Substitutions in a minibinder for a bacterial pterin-binding domain

A tyrosine stands out on one strand of this site, among aliphatic side chains, with a second strand and a helix nearby. The target is a bacterial pterin-binding domain-containing protein, and the binder has 77 residues. All structures and effects on binding here are computed predictions, not measurements.

Target: MPRAHIDGLTNDQLILDPGIMPIGSDMEGNFKRLMGIIEMIHQDRDLAGINMSVGLSNFTVMLPSKKGDGSPVKSPLESAFLTMVMPPGLNYIVGSVKRKYKLLPDDHPAMQCLNDVLTRDGLNAVLRVMNYFT

Starting binder: MSEALIPLSRFGGRRLRIVDGPPRRGYVFRLPPLSAPPPPRDTAVIERDPHAARLRRIAAKLRRLVPDHNVDVILND

Predicted structure:
């Protein structure tokens, strides 16, 4: 079927999905790379107004649902990620509509975990995530 | 004093959209890493789109910004 009836393509009709990789096994710095991609897109004038999307549940796949004390693991880490990336423009996620995401304060343990991970390499980054939930 | 938690529906005037499946409409640009096997693909679909020139320019820009990734364009109707 033709699409010739549209008035023009605006940036808000575009969706960039840079891909999100599991944080628990990220030996290769995929999280750092993703943050960099989001920031580069945010700064680009030709792309102003573009939507950014990730499959957010993939970020925490293979992590446990609860810590040893019974508190949740996945939702706070996903909320920490959103807290970091919504200001530069991420506004679309593929995931469970039943999760209750919140913006987190800077001193929340999940925020501290992700900020620590962003300053570490390879195994040290993976071990930092393991420390968060043990 | 309680934490300053902001509901998702009120993020600085922008709304967060949560969907439980791939986007149904629009043009999606995906950035798979170069190490991923390329999917089989036919470029004829993008060449016939009425916005082909702009879609190609955006894809070319993304390749320059993110040179260690491929750029896939997906047309959802």
């Amino acid at each position: 079927m033709p699409r010739a009836h549209i008035d023009g393509l605006t940036n808000d009709q575009l969706i960039l999905d840079p891909g999100i990789m599991p944080i628990g096994s990220d030996m290769e710095g995929n999280f750092k790379r993703l943050m960099g991609i989001i920031e580069m897109i945010h700064q680009d004038r030709d792309l102003a107004g573009i939507n950014m999307s990730v499959g957010l549940s993939n970020f925490t796949v293979m992590l446990p649902s609860k810590k040893g004390d019974g508190s949740p693991v996945k939702s706070p880490l996903e909320s920490a990620f959103l807290t970091m990336v919504m200001p530069p423009g991420l506004n679309y996620i593929v995931g469970s509509v039943k999760r209750k995401y919140k913006l987190l304060p800077d001193d929340h343990p999940a925020m501290q975990c992700l900020n620590d991970v962003l300053t570490r390499d390879g195994l040290n980054a993976v071990l930092r995530v393991m420390n968060y939930f043990t | 004093m309680s934490e300053a938690l902001i509901p998702l529906s009120r993020f600085g005037g922008r709304r967060l959209r949560i969907v439980d499946g791939p986007p149904r409409r629009g043009y999606v640009f995906r950035l798979p890493p170069l190490s991923a096997p390329p999917p089989p693909r036919d470029t004829a679909v993008i060449e016939r789109d009425p916005h082909a020139a702009r879609l190609r320019r955006i894809a070319a820009k993304l390749r320059r910004l993110v040179p260690d990734h491929n750029v896939d364009v997906i047309l959802n109707d």

Each variant is built on and compared with the reference, the best design so far. Residues belong to the binder unless marked as the target's.

Q: What is the predicted binding verdict on F11Y+R17M?

A: Indifferent: no real change. In the first strand, Y11 keeps the phenylalanine's contacts with target M86 and L103 and adds target P87. In the second, M17 still lies against target Y92 and keeps the hydrogen bonds to target N91 and I93. These join backbone to backbone, which probably explains the tolerance.

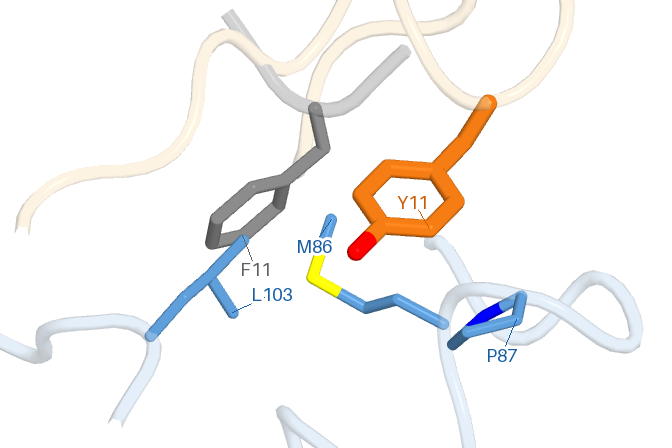
F11Y beside target M86, P87 and L103, with the old side chain overlaid in gray, the new one orange and target residues blue. Only one of the repeated predictions is pictured each time, with dashes for its possible hydrogen bonds; the description keeps to bonds found in a majority of the models.

Q: Which way does predicted binding move with R14H+Y27H+R30K?

A: Downward. Y27, in the third strand, rests against target L9 and L14 and pairs with the backbone of target Q13 and I15. The smaller, more polar histidine holds none of this, and the binder shifts. Positions 14 and 30 contribute little contact, so Y27H is the likeliest cause, though it is not isolated.

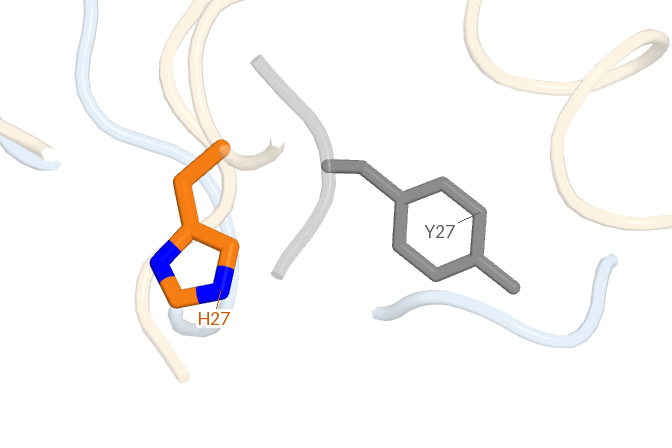
Y27H with the old binder overlaid on the new pose, and no target residue near enough to draw.

Q: Is R14Q+I58K expected to improve or worsen binding?

A: It worsens it greatly, and no reliable bound arrangement emerges. In the reference, loop residue R14 grazes target G89, and helical I58 sits near target L14 and L47. A charge beside those leucines could be costly, but there are no new contacts to check this against.

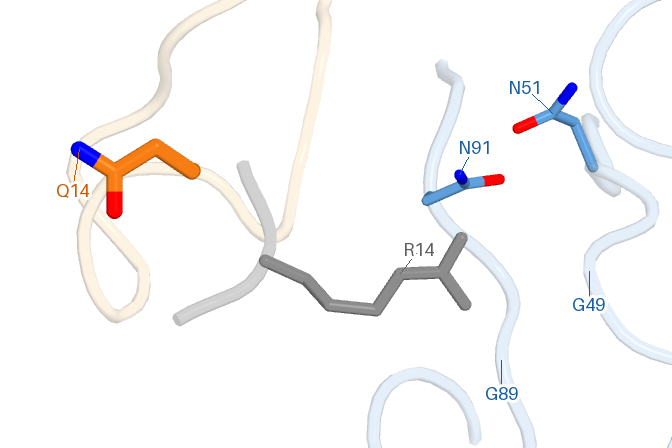
R14Q with target G49, N51, G89 and N91.

Q: Is R25Y+V28I a predicted gain, a loss or neutral?

A: A loss. Loop residue R25 brushes target I15 and strand residue V28 rests on it, whereas neither replacement keeps a stable contact. The binder shifts, and Y27 leaves target L9 and L14. The pair may disturb how the third strand is seated.

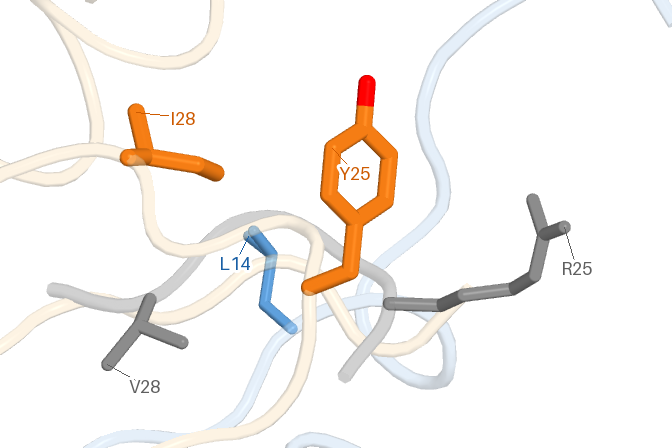
V28I and R25Y near target L14, with the old binder overlaid on the new pose.

Q: What is the computed verdict on V28I+R54S?

A: Indifferent. Here I28 stays against target I15, casting suspicion on R25Y in the previous variant. Helical R54 hydrogen-bonds to target N11 and the backbone of target L9. The short serine instead touches target H5 and bonds to target D7, apparently an even exchange.

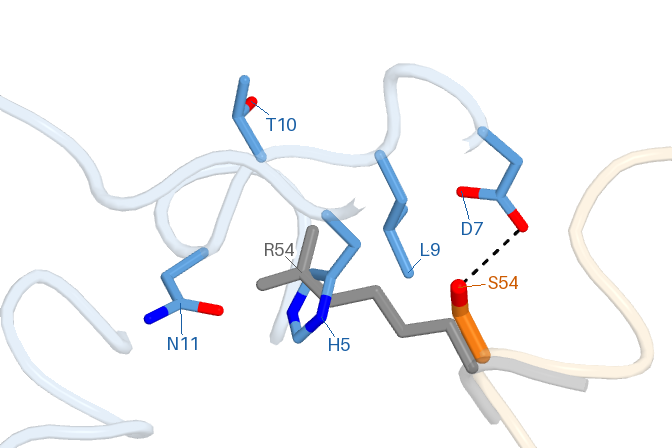
R54S with target H5, D7, L9, T10 and N11.

Q: In which direction does R30S+R54K+L65M move predicted binding?

A: Neither way. S30 loses a faint contact with target D17. K54 keeps the bond to target N11 and leans on target L9, while M65, in the same helix, settles against target M40, I41 and D44. The binder shifts and Y27 loses its leucine contacts, perhaps offsetting the new packing.

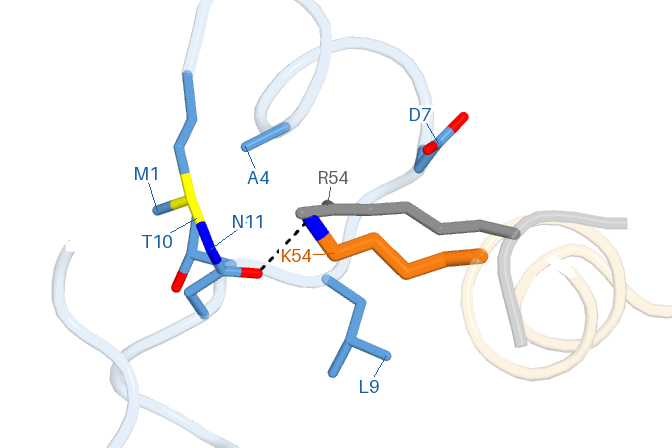
R54K with nearby target residues including D7, L9, T10 and N11.

Q: Does P7R+V66F improve or worsen modelled binding?

A: It improves it, and both substitutions enter the reference. V66, just past the helix, reaches only target I37, while the phenylalanine covers target I37, M40 and I41. I58 and L65 also engage target L14 and M40 respectively, although D68 loses its salt bridge to target R33. Position 7 has no lasting contact before or after, so the larger hydrophobic cover is the probable, unproven, cause.

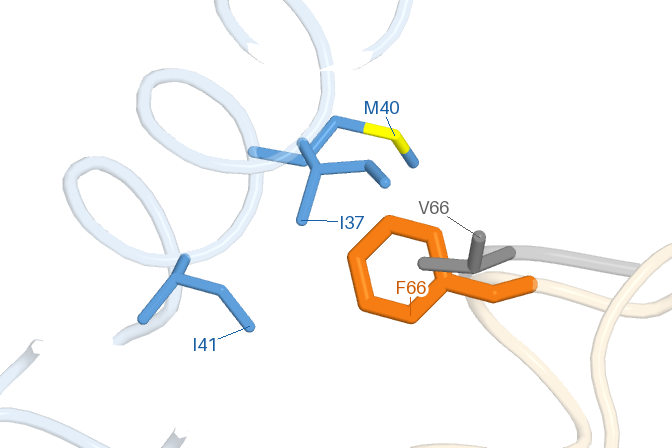
V66F with target I37, M40 and I41.

Q: Should E3V+A4I be labelled a predicted gain, a loss or neutral?

A: A loss. Near the binder's N-terminus, A4 fits against target V97, but I4 only skims target I93, V94 and G95. Position 3 trades a faint contact with target V97 for one with target V94, and L16 leaves target L82. The branched side chains may fit this strand edge poorly.

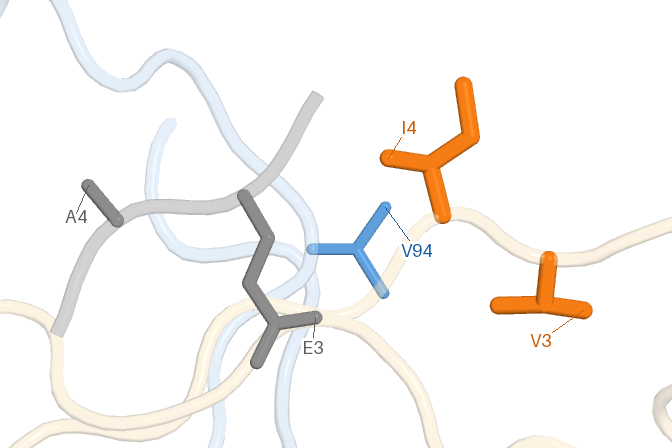
A4I and E3V near target V94, with the old binder overlaid on the new pose.

Q: What verdict do the predictions give R30H+F66Y?

A: Strongly unfavorable: much weaker binding. H30 makes firmer contact with target D17, but Y66 keeps only target I37, giving up target M40 and I41. I58 also leaves target L14, and K61 stops packing against target D44 and D46. A hydroxyl plausibly suits this nonpolar patch badly, though R30H may share the blame.

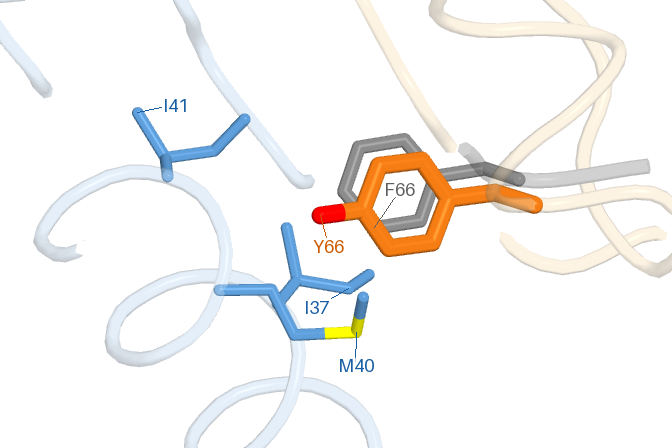
F66Y with target I37, M40 and I41.

Q: Which way does computed binding go with R10D+D20E+R54K?

A: It holds about level. D10 touches target L103 as the arginine does, and K54 preserves the contacts with target L9 and N11. In a loop, E20 loses the aspartate's backbone bond to target G95. The pose shifts and A4 takes over that bond, while E3 bonds to target S57.

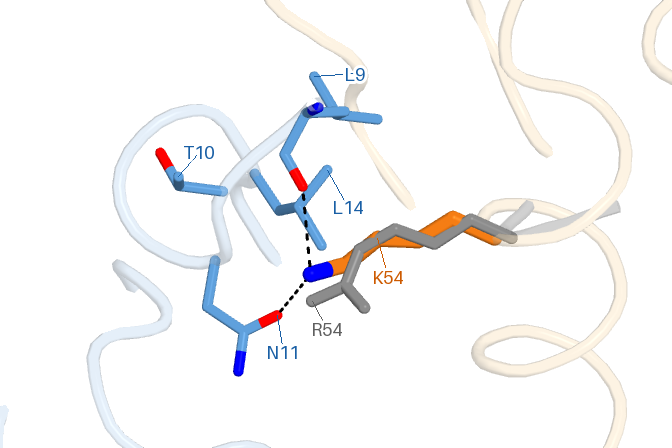
R54K with target L9, T10, N11 and L14.

Q: Is R10Q+Y27W+L62F predicted to help or hurt binding?

A: It hurts. Q10 still touches target L103, and helical F62 adds target I41 and L47 to the leucine's contact with target L16. However, W27 loses target L9 and L14 and the backbone bond to target Q13, keeping only that to target I15. K61 also packs less against the target's aspartates. The indole may be too bulky here.

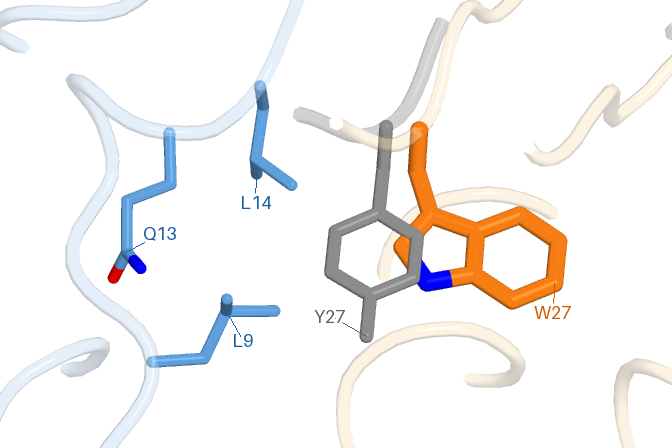
Y27W with target L9, Q13 and L14.

Q: Does S9E+D20E+R54K count as a predicted gain, a loss or neutral?

A: A gain, and all three substitutions join the reference. K54 keeps target L9 and N11, E20 releases target G95, and the shifted pose again brings E3 to target S57 and A4 to target G95. The first strand now pairs with the target strand carrying Y92. Yet the neutral R10D+D20E+R54K shows a similar shift, so the difference lies in gaining E9 or keeping R10. Position 9 has no stable contact either way, and the contacts leave the gain unexplained.

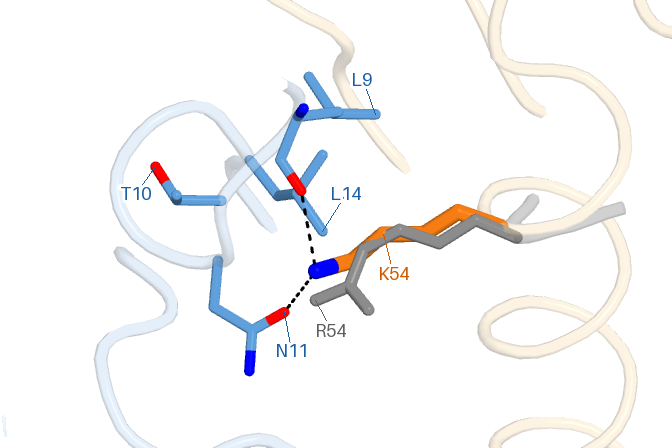
R54K with target L9, T10, N11 and L14 around it.

Q: What is the modelled verdict on P22Y+K61R?

A: Indifferent. Loop residue P22 rests on target Y92, and Y22 gives that up. Helical R61 keeps the lysine's salt bridges to target D44 and D46 and its contact with target L47, suggesting that either positive side chain serves.

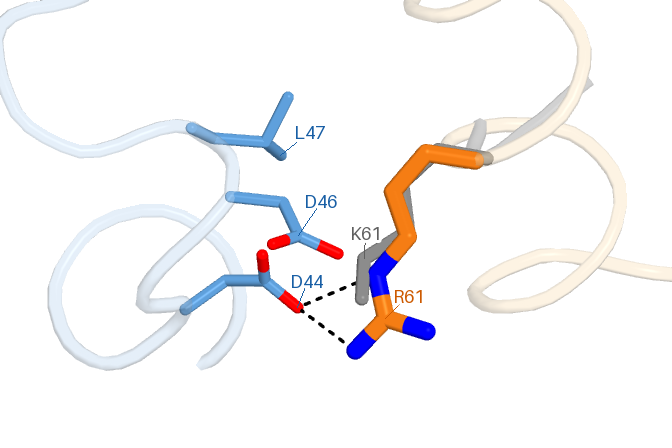
K61R with target D44, D46 and L47.

Q: In which direction does M1L+A4G+F11L take predicted binding?

A: Neither. L1 loses the methionine's contact with target S96, and position 11 is now off the interface with either side chain. G4 keeps the bond to target G95, which needs only backbone.

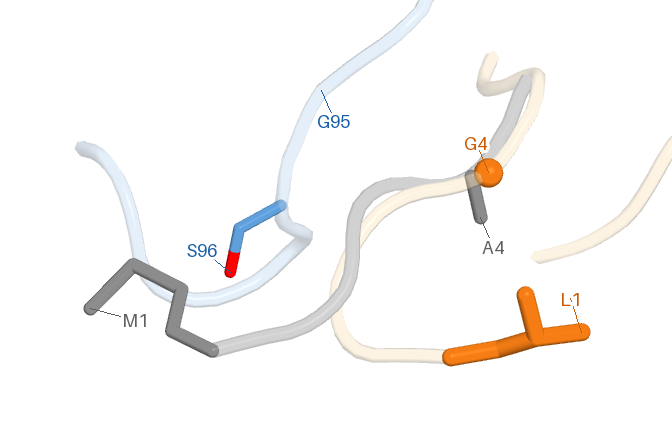
A4G and M1L with target G95 and S96.

Q: Should P22Q+Y27W+D68L improve or worsen binding in the prediction?

A: It worsens it. Q22 only grazes target Y92, and loop position 68 stays out of contact. W27 again loses target L9, L14 and Q13, while L31 leaves target L16. The repeated pattern points toward the tryptophan without isolating it.

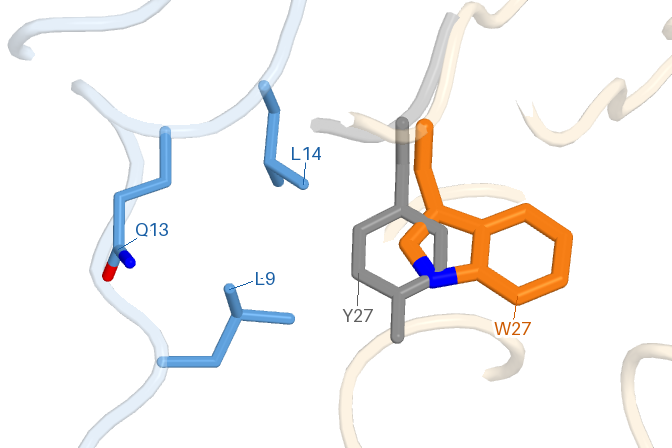
Y27W beside target L9, Q13 and L14.

Q: Is L55A+D68E a computed gain, a loss or neutral?

A: A loss. Helical L55 rests against target L9, which alanine does not reach, and H51 also lets go of target G8 and L9. Position 68 remains away from the target, so thinner cover over that leucine is the likelier cause.

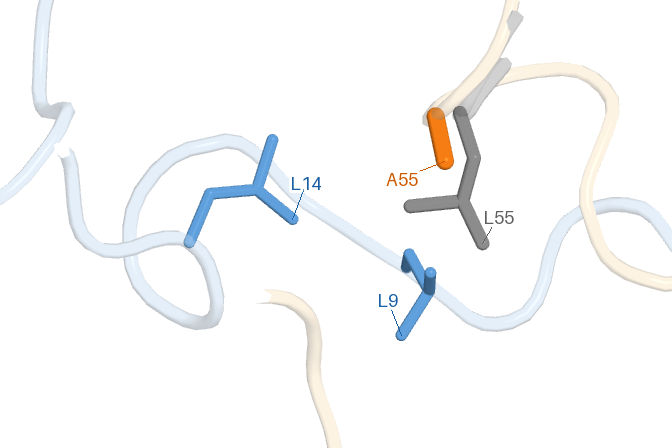
L55A with target L9 and L14.

Q: What is the predicted verdict on A53R+K61R?

A: Indifferent. R61 again keeps both salt bridges to target D44 and D46. Helical A53 makes no contact, whereas R53 brings a like charge near target R3, and K54 loses its bond to the backbone of target L9. Neither seems to cost much.

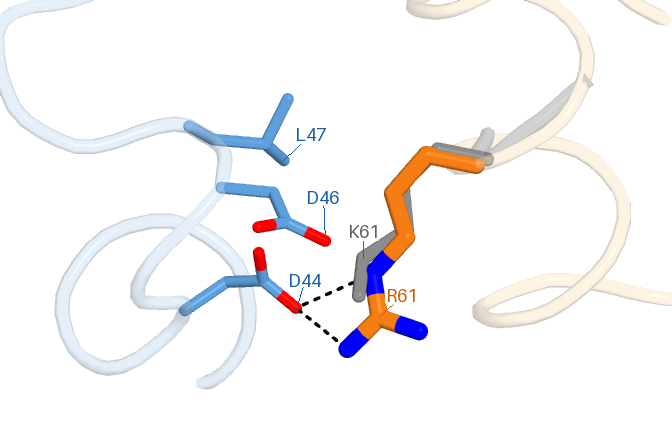
K61R beside target D44, D46 and L47.

The best design carries P7R+S9E+D20E+R54K+V66F. It is predicted to bind far better than the start, with a confidently modelled interface.

Final binder: MSEALIRLERFGGRRLRIVEGPPRRGYVFRLPPLSAPPPPRDTAVIERDPHAAKLRRIAAKLRRLFPDHNVDVILND

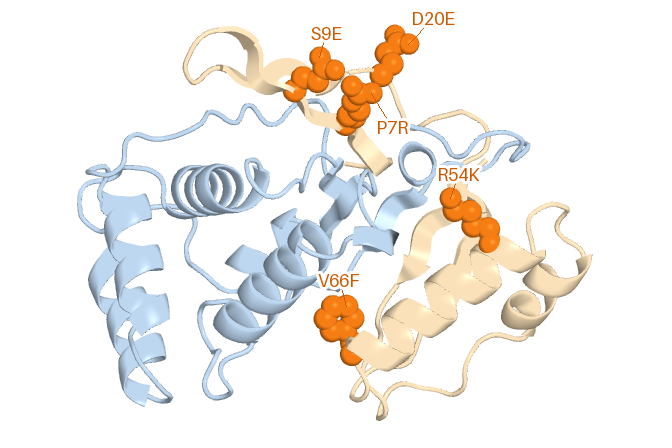
The final complex, with the target pale blue, the binder pale orange and side chains that differ from the start as orange spheres.

The predictions favor a binder that pairs backbones along two target strands. A4, I6 and L8 follow target G95, I93 and N91, while Y27, F29 and L31 follow target Q13, I15 and D17. Hydrophobic side chains accompany the pairing, with L8 against target L82 and I93, L16 against target M86 and Y101, and F29 against target L14 and L16.

They also favor phenylalanine at 66 over target I37, M40 and I41, tyrosine at 27 and leucine at 55 around target L9, a nonpolar residue at 58, and lysine or arginine at 61 facing target D44 and D46. Position 4 appears best kept small, while 54 accepts arginine, lysine or serine. Tyrosine at 66, lysine at 58, histidine or tryptophan at 27, alanine at 55 and isoleucine at 4 look worth avoiding, although each appears only alongside other substitutions.